Mutating a nanobody against a universal stress protein

The target was a nucleotide-binding universal stress protein of the UspA family, from Betaproteobacteria.

Target sequence: MHKILVAVDGSASALRALDAILARVADLKSGAELHLVNVQYPLHGEVASFIDAAQIKQYHQEEGDRALAEAVQKVAAAGVPYVAKVRVGRPEQSLLEYVKEQGCSEMVLGAQGVGSFSSMLMGSVATKILHVSPCPVLLVR

Starting nanobody, numbered sequentially along the chain: EVQLVESGGGLVQAGGSLRLSCVASGITGGLYNVAWYRQPPGNERDWVATIYSTSLFYADSVKGRFTVSRDNAKNTLYLQMNSLEPEDTATYYCWDSDYPIWGQGTLVTVSS

In silico complex, binder last:
């Protein structure tokens, strides 16, 4: 079973990356398990001081679920085994930690992140991951 | 230890209805990302329906006929199957993403 991390940040680039890996794994008979991971930037500063830890956790989970929902639908429809996870922290660090924790053999990223005005720009997360990734990285424009 | 147990399968005539249940034990945090799949005889496992958080998704072949729901007080996932067709004949499995884990399945046979 190949565990493949797919980073999902709500961007069109991330969804194109998901489409690309789904097309690739559709031909695999040995099976693949997709790990759809969204990383939420932590609430901090004065906002965090006014709400308790349980409310912060619920907020991050709800925001991550919204970011993952379309990806979950696509993977479920494709019939590919998967898990969907929300992590809180810096995206590049959280994704690299996930790969190590779960033993992922590959990481799939959109080349652009949320808020990019040009599909020709590579996102800062993708750039940082490429420098240090312990496993192959598939970038999709 | 987490375990999923399906029930409610059986023989039904075309046009009929069945309600499947999947009881989860040993879980924490309720049924969050859960699904029904089915494996027709001699075929690969097909997706049927998913609950992800508060969103519901259905395969095109079952939309309008099947309804997925859950009761987190009972840790139970349901599949209401109406207007059954012979093509719905399959072993139905529940699945929970958080472990992940599959149930052992319940057989549904739809006769013409």

All the structures, and all the gains, losses and neutral effects, were computational estimates rather than measurements.

The first trial tested Ser97Arg in the nanobody's CDR3 loop against the starting design, and its predicted binding was judged far worse. The serine had only grazed the target's Tyr82, Val83 and Ala84, which lie in a strand. With arginine, no reliable complex emerged, perhaps because a long, charged side chain had no room there.

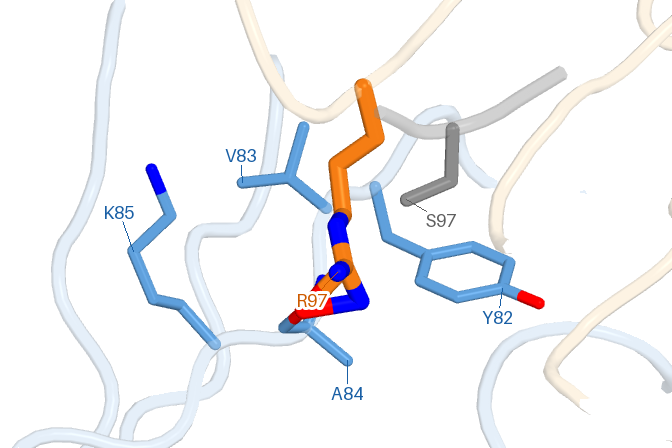
Ser97Arg is shown beside the target's Tyr82, Val83, Ala84 and Lys85, with the old side chain in gray, the new one in orange and target residues in blue. Only one of the repeated predictions is pictured each time, with dashes for its possible hydrogen bonds; the text goes by what most predictions agree on, which may be fewer bonds.

According to the structural model, Ser53Tyr in CDR2 decreased binding. The serine had rested against Asp65, on a target helix, and formed a hydrogen bond with it. Tyrosine also has a hydroxyl, but carries it on a bulky ring that probably did not fit, and the variant's placement became uncertain.

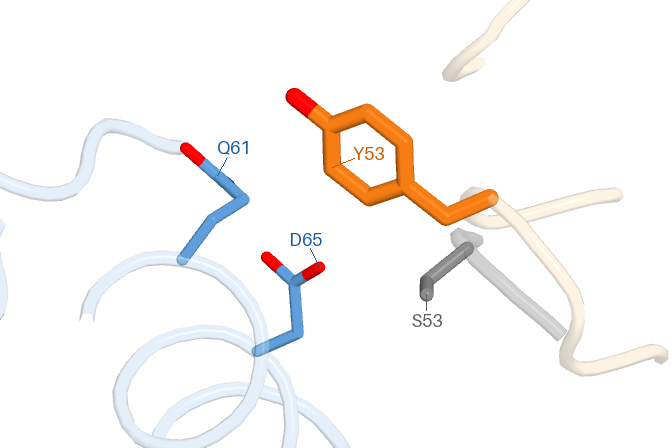
Ser53Tyr is shown with the target's Gln61 and Asp65.

Grafting Ser97Val onto the running best, still the starting design, loosened its predicted grip. Valine is hydrophobic and might have improved on serine's faint contact with the target strand, but no convincing binding mode was found. Even a small branched side chain seemed to be too much here.

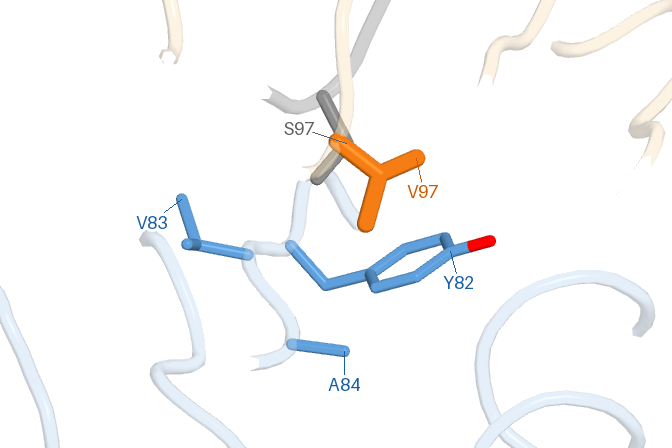
Ser97Val is shown with the target's Tyr82, Val83 and Ala84.

When Ser97Asp was applied, the computed binding weakened sharply. Again the complex could not be modelled with confidence. Aspartate is larger than serine, and burying its charge against the target strand may have added to the cost.

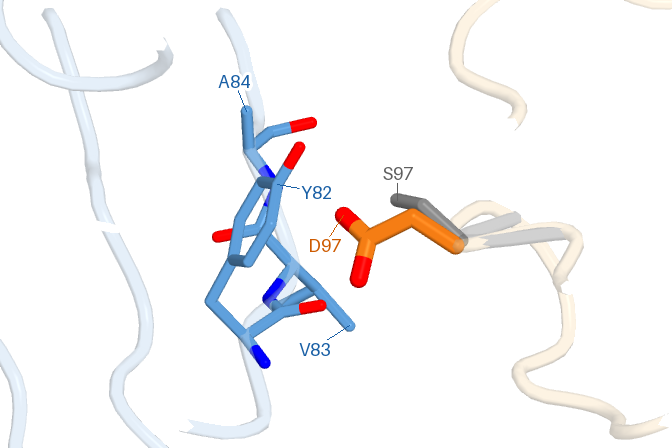
Ser97Asp, laid onto the earlier design's pose, is shown with the target's Tyr82, Val83 and Ala84.

For the Tyr52Asn variant, in CDR2, the predicted affinity declined. The tyrosine had hydrogen bonded to the target's Asp65 and lain across that residue, Leu68, Ala69, Val72 and Ala84. Asparagine left the pose in doubt, presumably because a short polar group could not cover this largely hydrophobic patch.

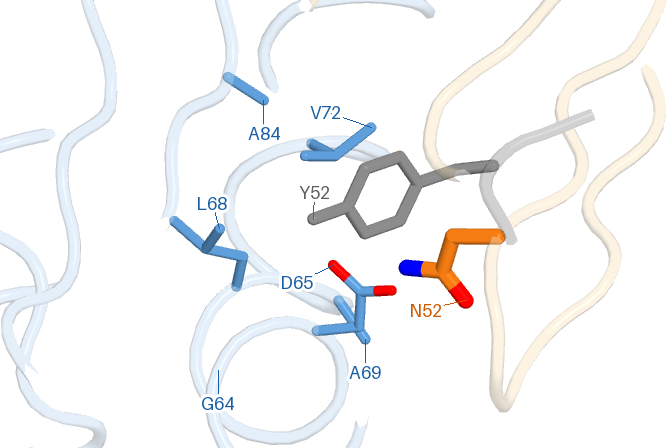
Tyr52Asn is shown with the target's Asp65, Leu68, Ala69, Val72 and Ala84.

Next, Asp98Ser in CDR3 was compared with the running best, and its predicted binding was judged far better. The aspartate had merely brushed the target's Lys85, and the serine made no lasting contact at all. Elsewhere, the nanobody's Phe57 gained packing against the target's Ala69, while its Tyr32 stopped packing against Gln61 and its Pro100 slipped off Val83. These shifts did not readily explain so large a gain. Ser98 was carried forward.

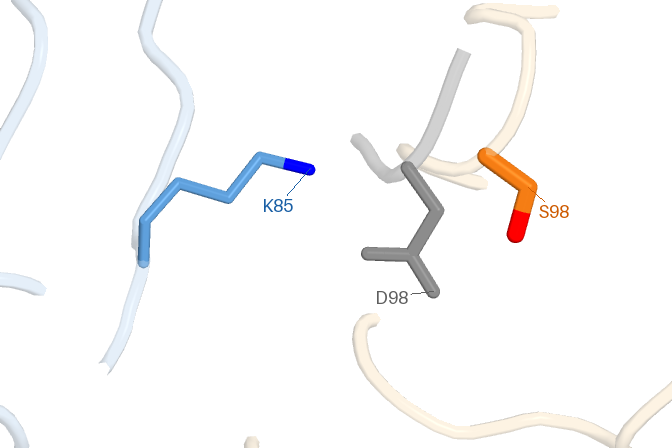
Asp98Ser is shown with the target's Lys85.

In the structural model, Asn33Asp in CDR1 reduced binding. Aspartate kept asparagine's hydrogen bond to the target's Tyr82 and added packing against it, and the nanobody's Tyr37 gained a hydrogen bond to the backbone of the target's Ala76. So the contacts did not account for the loss. One possibility was the cost of stripping water from a charged group.

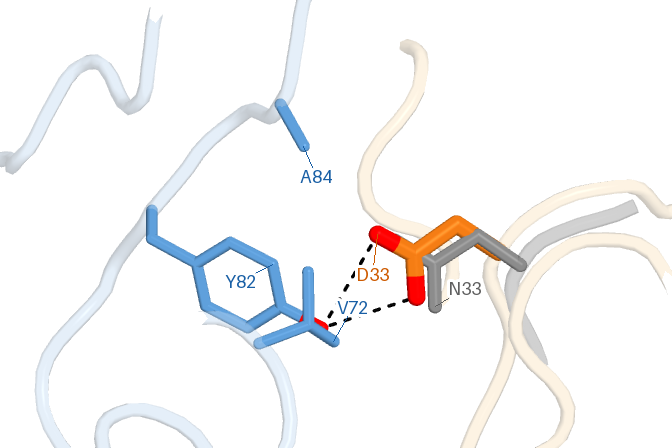
Asn33Asp is shown with the target's Val72, Tyr82 and Ala84.

Introducing Trp95His in CDR3 greatly loosened the modelled grip. The tryptophan had packed against the target's Tyr82, whereas histidine gave no dependable structure for the complex. Its smaller, more polar ring was probably a poor substitute for that broad aromatic face.

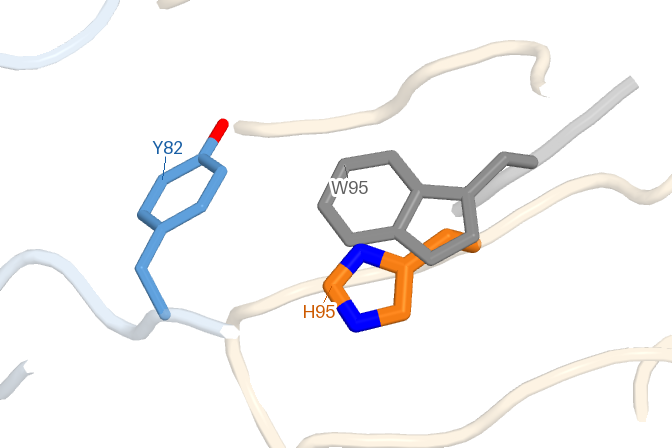
Trp95His is shown with the target's Tyr82.

With Phe57His in CDR2, the hold on the target was expected to weaken substantially. Phenylalanine had leaned on Ala69 and Gln73 of the target helix, and with histidine the nanobody could not be placed reliably. This position appeared to need a nonpolar surface as well as a ring.

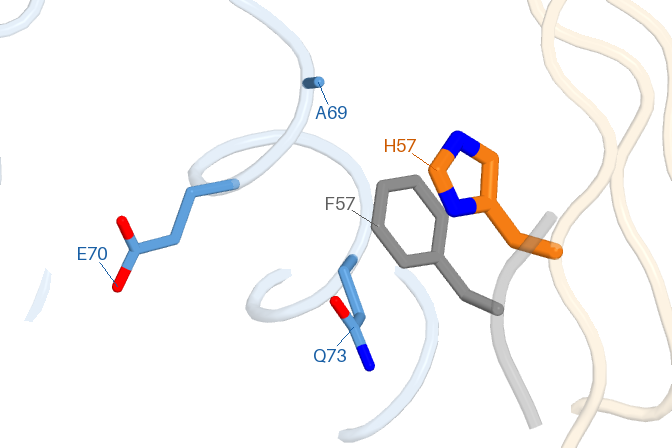
Phe57His is shown with the target's Ala69, Glu70 and Gln73.

For the Tyr52Phe variant, the predicted affinity improved. Removing the hydroxyl cost the hydrogen bond to the target's Asp65, but the ring still packed against Asp65, Leu68, Ala69, Val72 and Ala84. That bond had perhaps never repaid the cost of burying a polar group in such a hydrophobic spot. Phe52 joined Ser98 in the running best.

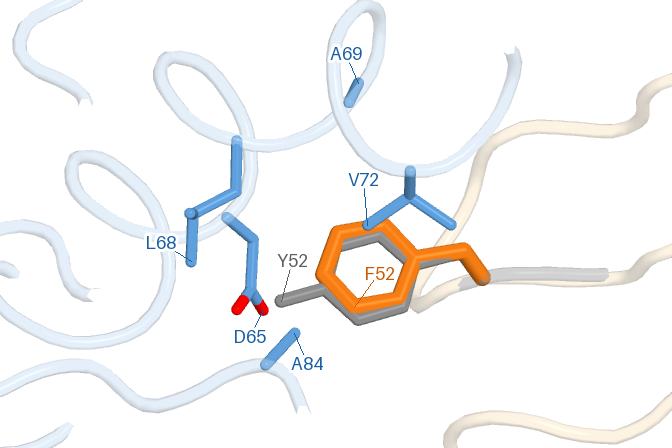
Tyr52Phe is shown with the target's Asp65, Leu68, Ala69, Val72 and Ala84.

The Pro100Leu variant, in CDR3, was then assessed, and its computed binding was judged far better. Proline had by now no stable contact with the target, whereas leucine reached Glu33 and Val83 on the target's strands. Hydrogen bonds to the target backbone also appeared, from the nanobody's Tyr37 to Ala76 and from its Ser97 to Tyr82. Leucine probably supplied useful hydrophobic packing, and losing the rigid proline may have let the loop settle. Leu100 was kept as well.

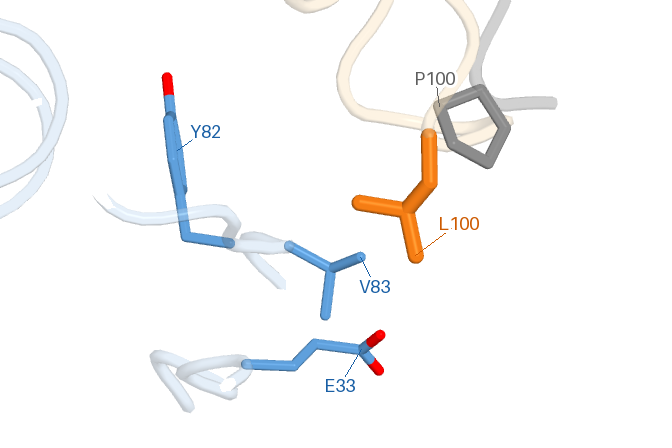
Pro100Leu is shown with the target's Glu33, Tyr82 and Val83.

According to the model, Ser97Gly left binding essentially unaffected. The serine had been packing against the target's Tyr82 and bonding to its backbone, while glycine only skimmed Tyr82 and Val83. The bond from the nanobody's Tyr37 to the target's Ala76 also vanished. Smallness therefore seemed to matter more than hydrogen bonding at this position. The running best retained Ser97.

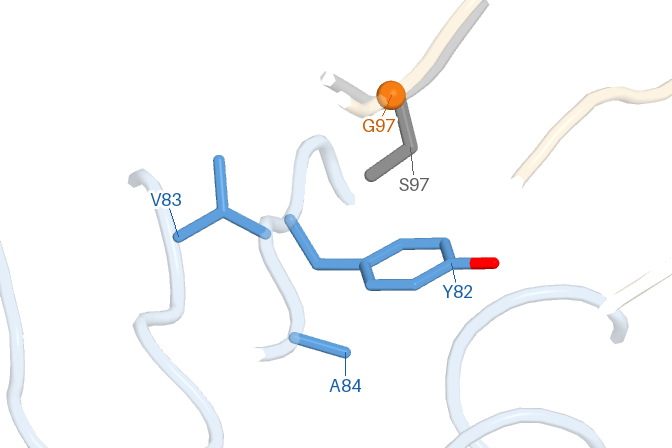
Ser97Gly is shown with the target's Tyr82, Val83 and Ala84.

Grafting Ser53Ala onto the running best left its predicted grip about the same. Alanine gave up the hydrogen bond to the target's Asp65 but still packed against it. Taken with the earlier tyrosine, this suggested that a compact side chain counted for more than a hydroxyl. Ser53 stayed.

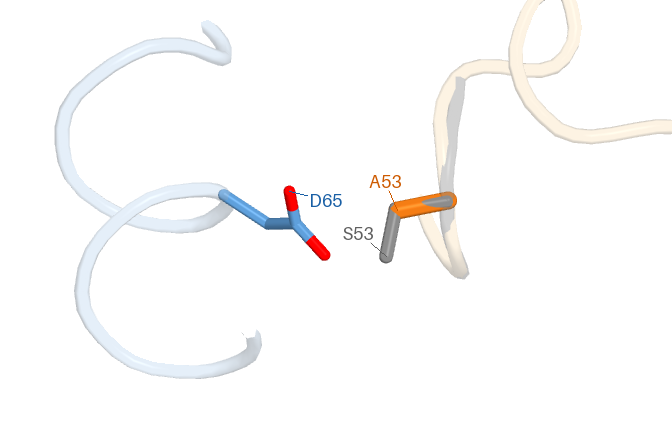
Ser53Ala is shown with the target's Asp65.

When Tyr32Met was applied in CDR1, the modelled binding weakened markedly. The tyrosine had hydrogen bonded to the target's Gln61 and Asp65 and packed against the latter. Methionine yielded no trustworthy pose. It lacks both the hydroxyl and the ring, so either loss could have been responsible.

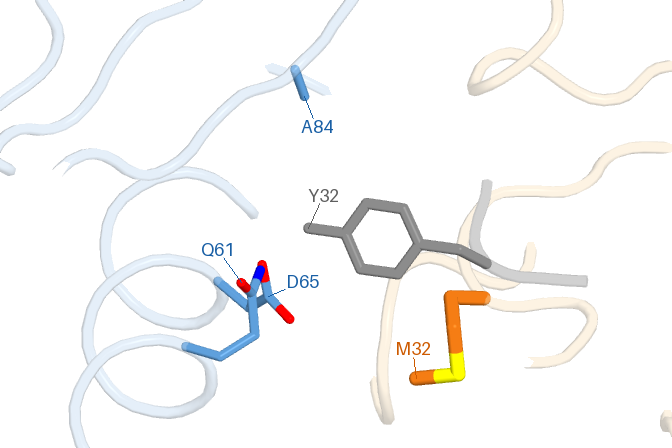
Tyr32Met is shown with the target's Gln61, Asp65 and Ala84.

For the Leu100Trp variant, the predicted affinity fell steeply. Tryptophan kept leucine's contacts with the target's Glu33 and Val83 and extended to Pro81 and Tyr82, but the nanobody's Tyr37 lost its bond to the target's Ala76. Touching more of the target did not mean fitting it better, and the large ring may have nudged the interface out of alignment.

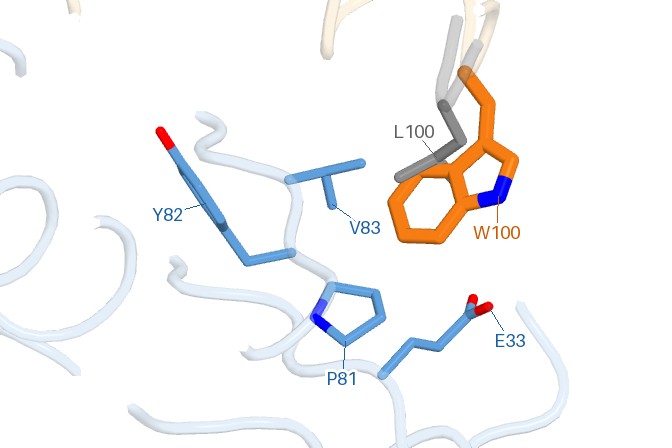
Leu100Trp is shown with the target's Glu33, Pro81, Tyr82 and Val83.

The Phe52Ile variant was weighed against the running best, and its predicted binding was judged far worse. Phenylalanine had spanned the target patch from Asp65 to Val72 and across to Ala84, and isoleucine produced no well-defined complex. Although hydrophobic, its shorter, branched shape probably could not cover the same ground.

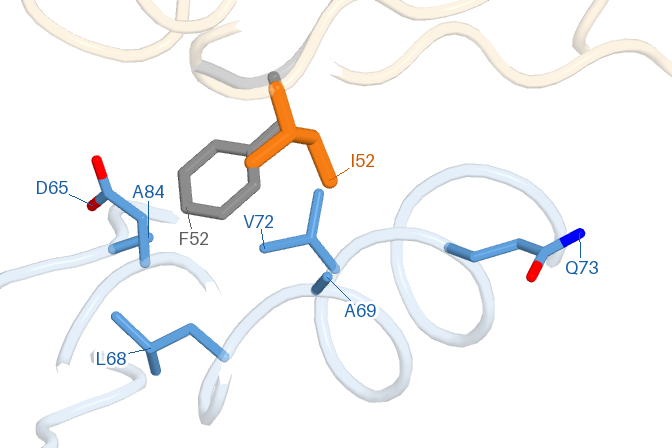
Phe52Ile, laid onto the earlier design's pose, is shown with the target's Asp65, Leu68, Ala69, Val72 and Ala84.

The structural model indicated that Ser97Met decreased binding severely. Serine had sat snugly against the target's Tyr82, and with methionine the arrangement became unreliable. Like arginine, valine and aspartate, it was larger than serine, which pointed to crowding as the shared problem.

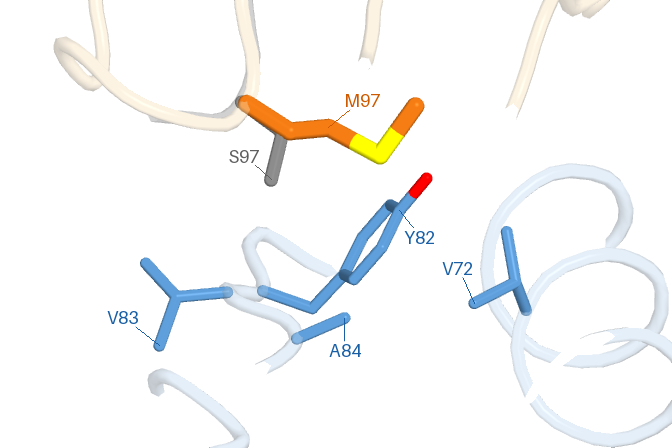
Ser97Met, laid onto the earlier design's pose, is shown with the target's Val72, Tyr82, Val83 and Ala84.

Placing Phe52Leu in the running best loosened its computed grip drastically. The ring's packing around the target's Leu68, Ala69 and Val72 gave way to an uncertain pose. Leucine branches differently from isoleucine yet fared similarly, suggesting that this patch called for a flat aromatic ring.

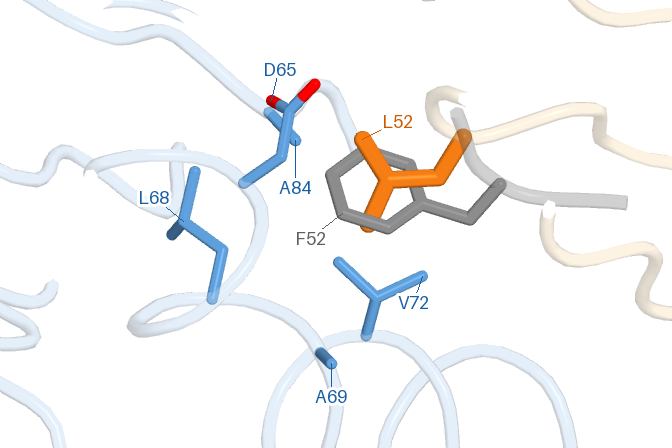
Phe52Leu is shown with the target's Asp65, Leu68, Ala69, Val72 and Ala84.

The best design overall thus combined Tyr52Phe, Asp98Ser and Pro100Leu. It was predicted to bind far better than the start, with a confidently modelled interface.

Final nanobody: EVQLVESGGGLVQAGGSLRLSCVASGITGGLYNVAWYRQPPGNERDWVATIFSTSLFYADSVKGRFTVSRDNAKNTLYLQMNSLEPEDTATYYCWDSSYLIWGQGTLVTVSS

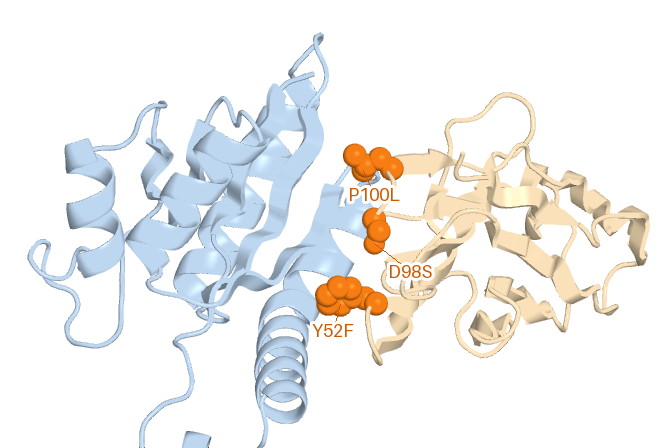
The whole final complex is shown with the target in pale blue, the nanobody in pale orange and the side chains that differ from the start as orange spheres.

So what did this target want from a binder? The predictions favored aromatic side chains along its helix: phenylalanine at nanobody position 52 over the target's Leu68, Ala69, Val72 and Ala84, phenylalanine at 57 against Ala69 and Gln73, and tyrosine at 32 bonding to Gln61 and Asp65. The nanobody's framework residues Tyr37 and Trp47 met the target around Ala76, though neither was varied. Along the target strand, the predictions favored tryptophan at nanobody position 95 and neutral asparagine at 33 beside Tyr82, with a medium-sized hydrophobic leucine at 100 against Glu33 and Val83.

They also favored small residues at nanobody positions 53 (serine or alanine) and 97 (serine or glycine), and serine over aspartate at 98. The changes to avoid, by these estimates, were added bulk at 53 or 97, tryptophan at 100, aspartate at 33, histidine at 57 or 95, and loss of the ring at 32 or 52. Across the trials, a well-fitting shape appeared to matter more than an extra hydrogen bond or a wider spread of contacts.